# Swapping side chains on a minibinder for ORF184

One leucine of the target protein ORF184 lay against both helices of a starting minibinder, which touched its side chain and hydrogen-bonded to its backbone. The structures and binding outcomes here were all predicted by computer, not measured.

Target sequence: MTKFEEKKKEAYEKASIKHFGNADGSRAMRYLLNELENAGLLKEQQALPVVPEFVGKWLDSNNLASLLDEWYCHHEDMSSHIREYFERLPYKGPNNLSEMENNIVTFITRAKLGGYKLEKPQLLYIALPKVYGLSDSTFVSKVESGIISEFTKGKDYALKLTEQEIKSIDERYWQFAVPVEDGE

Starting binder: SPFPGLSRKERRRAEKEIMLEFISLLEELTREAKSQSNSPEEKQALTEKTAEAVKELFREYREATQ

This is the structural model for those sequences.
């Protein structure tokens, strides 16, 4: 008997004992174990989910059962950032509660077991408004101790900052943010 | 009900513990099967099958604790 077959038998026995004879739980376990043994050659490819860094840290913080327990059963004790992320994630209009929960459970399981990619934050320049008659834009090139200390003409030496970094200097600079284009 | 003599709260907790035990076993078995595979397609198929099984475990839990 292979190591895999030994683990499968052990898992089935544990599940049967823990279920107090509930055949529905045992049916789901037997379904998965049979699929794992036969290793479905389903070639439907799923792109890795792209998640913010705080979601990635949460996914790495515990095993799958603990993450699902926290999300489904203890969401009042959960970080508000994580709770709000999942409250927004399935929304594309009216959904029934069961289908929304199914989508989130599937998302967490795929990301935990299959992996994920981190969202790259959009980078932006801080561009001064063009003055009448000037042909080139002036950009912030240096910040020291939260204060803009240098400017440059053109983008070659301009700082590339996140929205959060720009607003941390002064929220009013956000109106001057210009996205960095791909290929930089 | 598979849990005679338990209160509604006690039954819900027992059903949750059973579900979480199955999920823990599924994760262990899935990672072991993936470690024995050299095929990215097979590894992805194992992940997808586990996600379907976890979804079904939640469906059973919801039904058992309605």

That leucine was target L113. Each round made several swaps in the reference, the best design so far, and was judged against it. Swapped residues always belong to the binder.

## Round 1: L20M, L25A, Y61S

L20 rested on target A65 and D69, L25 on target A11 and K14, and Y61 on target Y72. With these swaps, predicted binding was sharply reduced, and no reliable pose emerged. Alanine and serine are much smaller than the residues they replaced, so lost packing was a plausible cause.

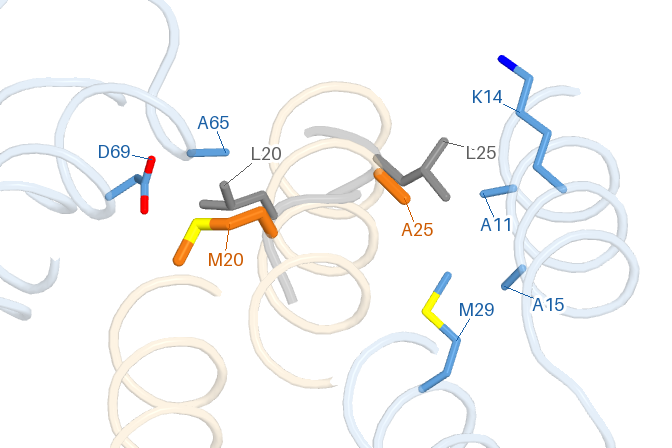
L25A and L20M near target A11, K14, A65 and D69, with old side chains gray, new ones orange and target residues blue. Throughout, dashed lines are the polar contacts of just the one model drawn; some don't hold up in repeat predictions, and the text doesn't count them.

## Round 2: L25V, E27Y, A45W

L25 lay against target A11 and K14, while A45 grazed target G40 and L42. E27 hydrogen-bonded to the backbone of target L64 and touched target L64 and L113. The modelled interaction got much weaker, leaving the binder's placement uncertain. Tyrosine probably could not reproduce glutamate's backbone bond, though the bulky tryptophan was also suspect.

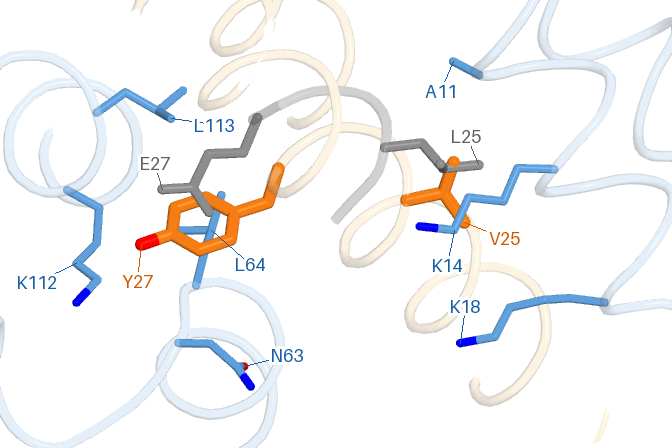
E27Y and L25V with target A11, K14, L64 and L113.

## Round 3: F22Y, Q36E, E42I

F22 contacted target A15, H19, G25 and M29. Q36 only brushed target F4, and E42 target A39. Together, the swaps were predicted to stabilize the complex, and all three entered the reference.

The binder shifted. E36 formed a salt bridge with target R30, I42 settled against target L33 and E37, and Y22 kept only target A15. Elsewhere, binder F3 reached target K7, while binder E28 lost its salt bridge to that lysine. The new charge pair and nonpolar packing may have outweighed the losses, but no swap was tested alone.

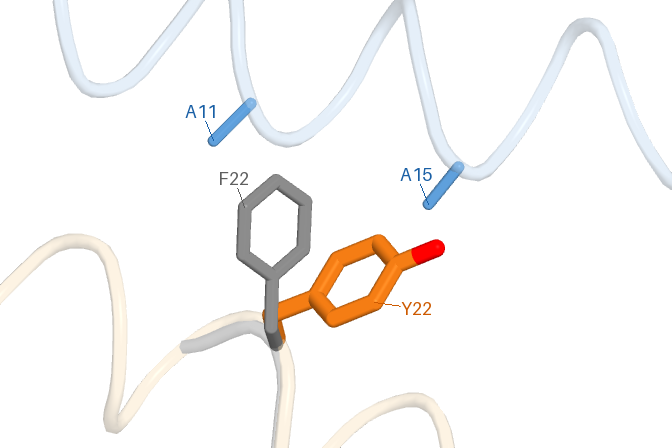
F22Y beside target A11 and A15, with the old binder laid onto the new pose.

## Round 4: E17K, T47Y, F58V

E17 touched target F4, T47 met target R110 and L113, and F58 nestled among target L68, Y72 and V105. Predicted binding fell steeply, with no dependable pose. Valine likely left a gap where the phenyl ring had been, and tyrosine may have crowded the threonine's site.

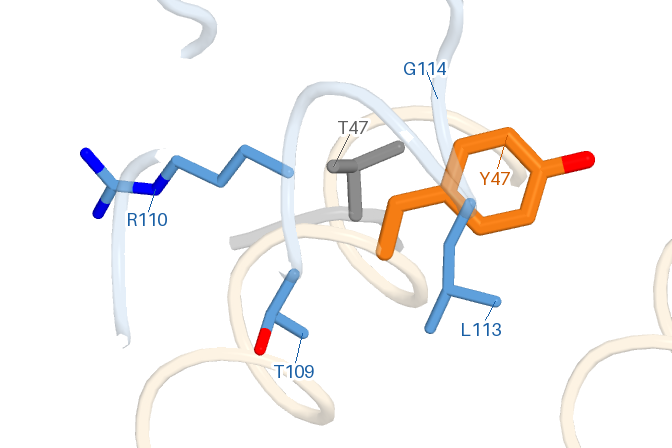
T47Y with target T109, R110, L113 and G114.

## Round 5: F3Q, Q44E, A51L

F3, in a loop, leaned on target K3 and K7. Q44 contacted target Q45 and Q46, and A51 target T109. The modelled interaction got weaker.

Q3 made no lasting contact, while E44 added a hydrogen bond to the backbone of target Q46. L51 spread across target T106, T109 and R110, and binder E48 stopped packing on that arginine. With gains and losses mixed, the contacts did not single out a cause.

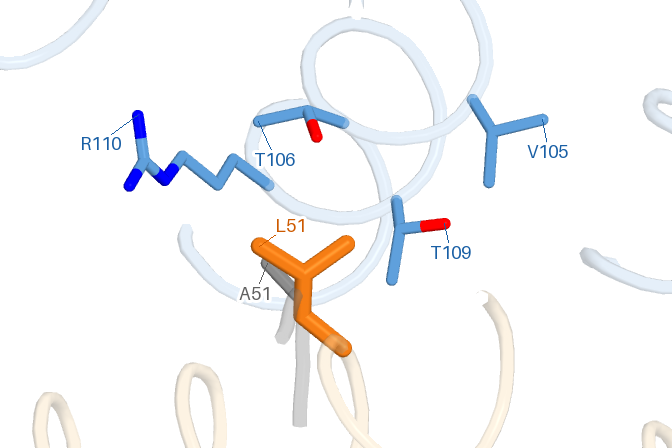
A51L with target V105, T106, T109 and R110.

## Round 6: E17M, L20A, P40A

E17 sat against target F4 and L20 against target A65 and D69, while P40 skimmed target Q45. These swaps were predicted to destabilize the complex severely, and its geometry became uncertain. Alanine at position 20 may have been too short to cover the leucine's patch.

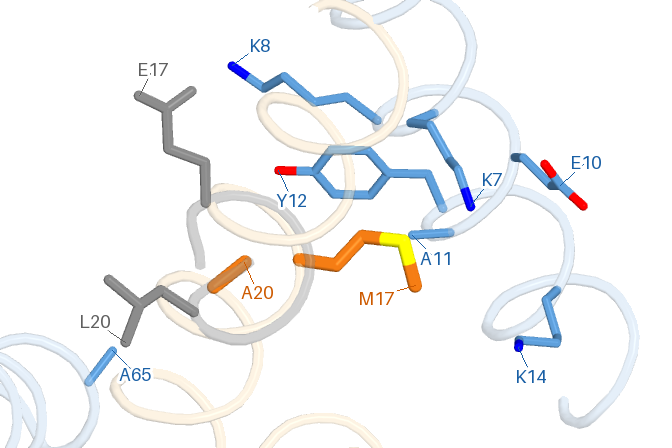
L20A and E17M with target K7, K8, A11 and A65, the variant laid onto the earlier design's pose.

## Round 7: E17V, L20Y, E36Y

E17 touched target F4, L20 covered target A65 and D69, and E36 paired with target R30. Predicted binding was greatly reduced.

In a shifted pose, V17 had no stable partner. Y20 kept the leucine's neighbors and hydrogen-bonded to target D69, but binder K16 lost its salt bridge to that aspartate. Y36 left target R30 for target S26 and M29. The new hydrogen bond apparently could not repay the broken charge pairs.

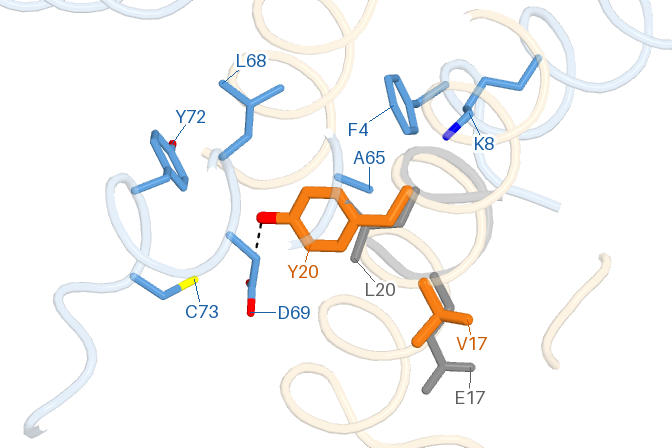
L20Y and E17V with target F4, A65, L68 and D69.

## Round 8: P4E, E27Q, A51S

P4 had no persistent target contact, E27 held the backbone of target L64, and A51 touched target T109. The modelled interaction got far weaker, without a trustworthy pose. Glutamine has nearly glutamate's shape, so the charge at position 27 may have mattered. Serine also made position 51 more polar.

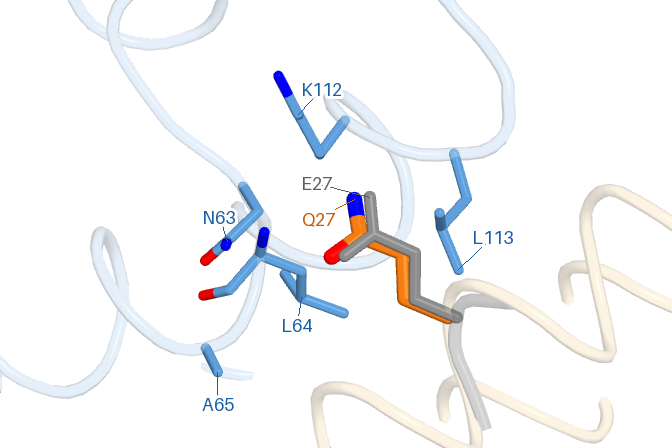
E27Q with target N63, L64, A65 and L113, the variant laid onto the earlier design's pose.

## Round 9: F3Y, I23F, A45E

F3 contacted target K3 and K7, I23 fitted against target L64, A65 and L68, and A45 lightly touched target L33. A large drop in predicted binding followed, and the binder found no clear position. Phenylalanine is hydrophobic like isoleucine, but its rigid ring may have been too big for that patch.

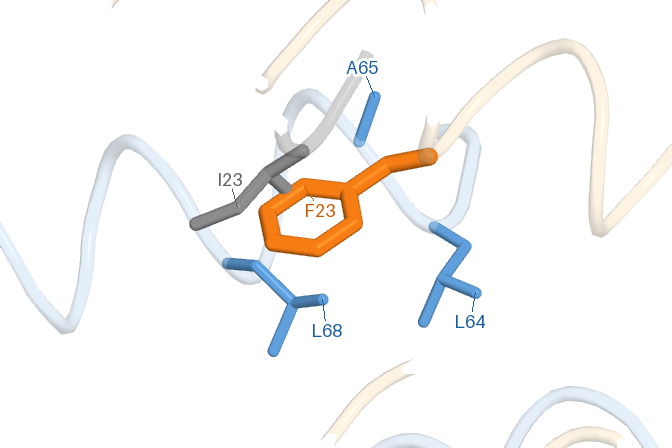
I23F with target L64, A65 and L68.

## Round 10: L20E, E32A, R62E

L20 lay on target A65 and D69, and E32 had no regular partner. R62 touched target Y72, formed a salt bridge with target E101 and hydrogen-bonded to target N102. The swaps were predicted to destabilize the complex greatly, and no convincing pose remained. Repulsion was a likely reason, since new glutamates replaced the residues facing acidic target D69 and E101.

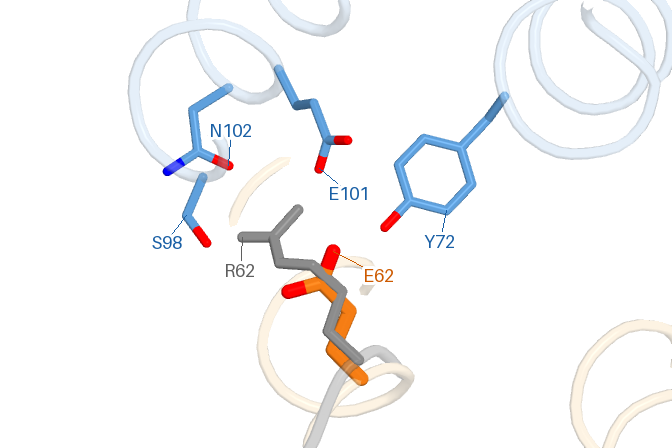
R62E with target Y72, S98, E101 and N102, the variant laid onto the earlier design's pose.

## Round 11: Q44S, A51V, K55L

Q44 met target Q45 and Q46, A51 target T109, and K55 target N102. Predicted binding was improved, and these swaps joined those of round 3 in the reference.

S44 kept only target Q45. V51 reached target T106, T109 and R110, and L55 added target V105 to the lysine's contact. More nonpolar coverage of this target helix plausibly helped. However, round 5's leucine had reached the same residues as V51, and both rounds lost the packing of binder F3 on target K7 and binder E48 on target R110. Either valine fitted better or the accompanying swaps made the difference.

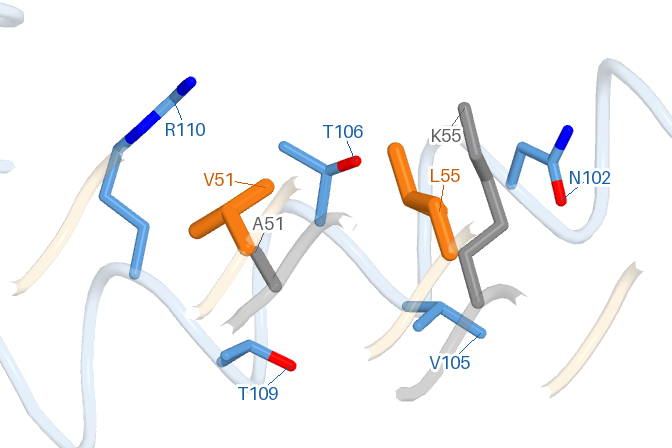
A51V and K55L with target N102, V105, T106, T109 and R110.

## Round 12: E27T, L46V, F58R

E27 bonded to the backbone of target L64, L46 rested on target M29 and L33, and F58 sat among target L68, Y72 and V105. The modelled interaction got much weaker, with the pose unresolved. Threonine and valine probably lacked the reach of the old residues, and arginine brought charge to a hydrophobic patch.

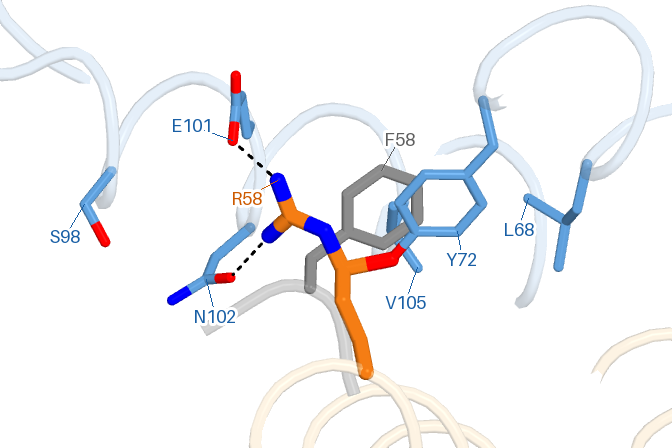
F58R with target L68, Y72, E101 and V105.

## Round 13: E32Q, V54K, E60I

E32 grazed target S26, V54 lay loosely by target L64, L68, V105 and T109, and E60 had no consistent contact. Predicted binding dropped heavily, and no credible pose was found. Although the valine's contacts were light, its surroundings were mostly nonpolar, so a lysine there may have been costly to bury.

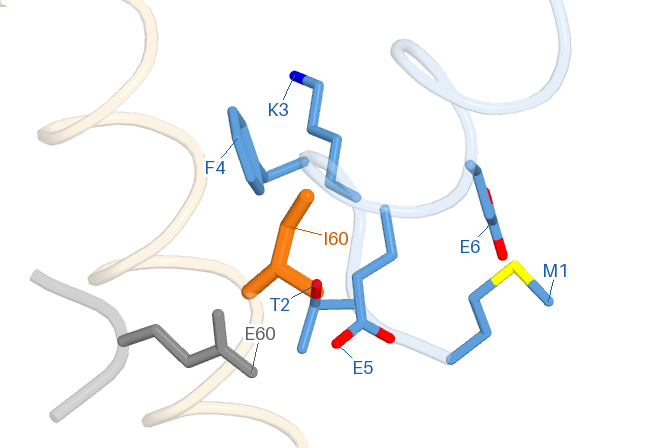
E60I with target M1, K3, F4 and E5, the variant laid onto the earlier design's pose.

## Round 14: L20H, A33I, L46F

L20 touched target A65 and D69, A33 brushed target S26, and L46 contacted target M29 and L33. This combination was predicted to destabilize the complex.

H20 and F46 kept those partners, H20 adding a hydrogen bond to target D69, and I33 reached target R30. The pose moved, however, and binder R31 lost its hydrogen bond to the backbone of target K112. The bulkier side chains may have nudged the binder out of register.

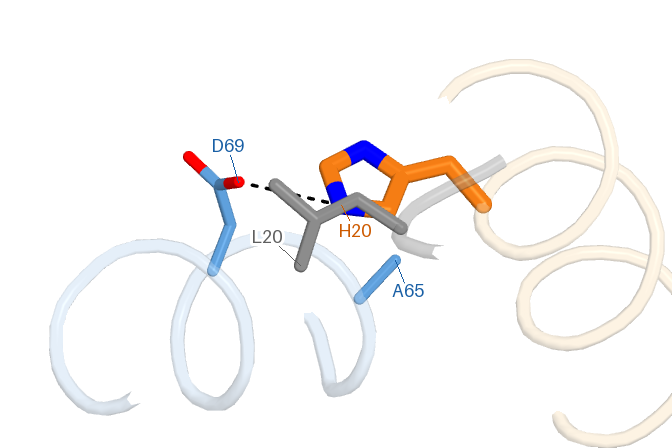
L20H with target A65 and D69.

## Round 15: E56L, E60R, R62H

Neither E56 nor E60 had a steady partner. R62 touched target S98, paired with target E101 and hydrogen-bonded to target N102. The modelled interaction got weaker.

L56 found target L32, R60 skimmed target D24 and A28, and H62 packed against and hydrogen-bonded to target Y72. Shorter and mostly neutral, histidine gave up the salt bridge, which likely outweighed these gains.

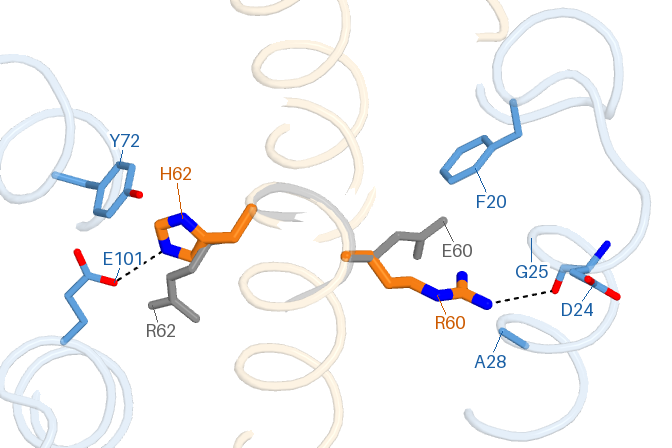
R62H and E60R with target D24, A28, Y72 and E101, the old binder laid onto the new pose.

## Round 16: S24F, S44Q, V51E

S24 lightly touched target A65, S44 met target Q45, and V51 covered target T106, T109 and R110. Predicted binding was strongly reduced.

F24 contacted target N63, and Q44 hydrogen-bonded to target Q45 and the backbone of target E44. E51 let go of target T106 and formed a salt bridge with target R110, while binder E48 lost its own bridge to that arginine and binder T47 lost packing. The glutamate seemed merely to take over an existing charge pair at the expense of fit.

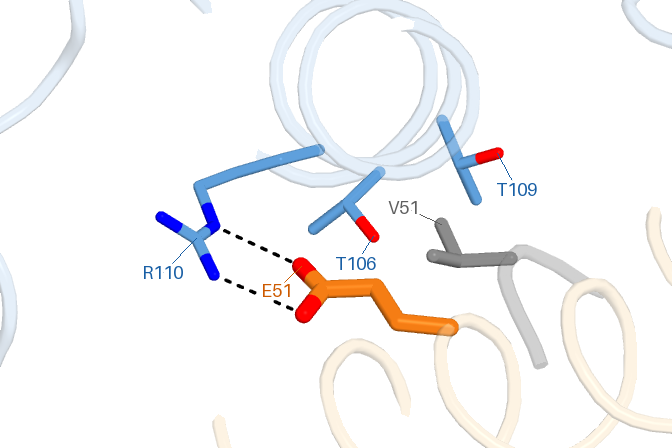
V51E with target T106, T109 and R110.

## What this target wants

The best design came from round 11 and carried F22Y, Q36E, E42I, Q44S, A51V and K55L. Its predicted binding was greatly improved over the start, with a confidently modelled interface.

Final binder: SPFPGLSRKERRRAEKEIMLEYISLLEELTREAKSESNSPEIKSALTEKTVEAVLELFREYREATQ

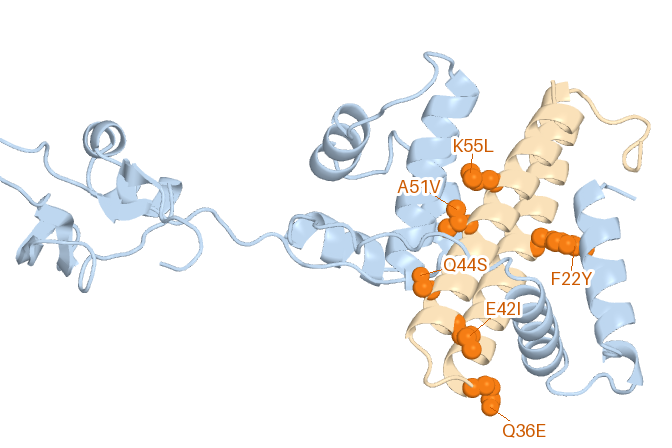
The final complex, with the target pale blue, the binder pale orange and the side chains that differ from the start as orange spheres.

Because swaps came in groups, the preference at any one position remained an inference. The predictions favored a closely fitted nonpolar core: binder L20 and I23 on the stretch from target L64 to D69, F58 and Y61 by target Y72, and L46 on target M29 and L33. They also favored binder V51 and L55 along target N102 to R110, with the compact T47 and T50 against target L113.

Around that core, they favored complementary charges: binder K16 with target D69, E36 with target R30, E48 with target R110, and R62 with target E101. Binder E27, R31 and K34 held the target backbone at L64, K112 and L113, and every variant that replaced E27 lost a reliable pose.

The predictions disfavored replacing binder L20 or F58, placing rings at positions 23 or 47, putting charge at 51 or 54, and giving up an established salt bridge for a new hydrogen bond.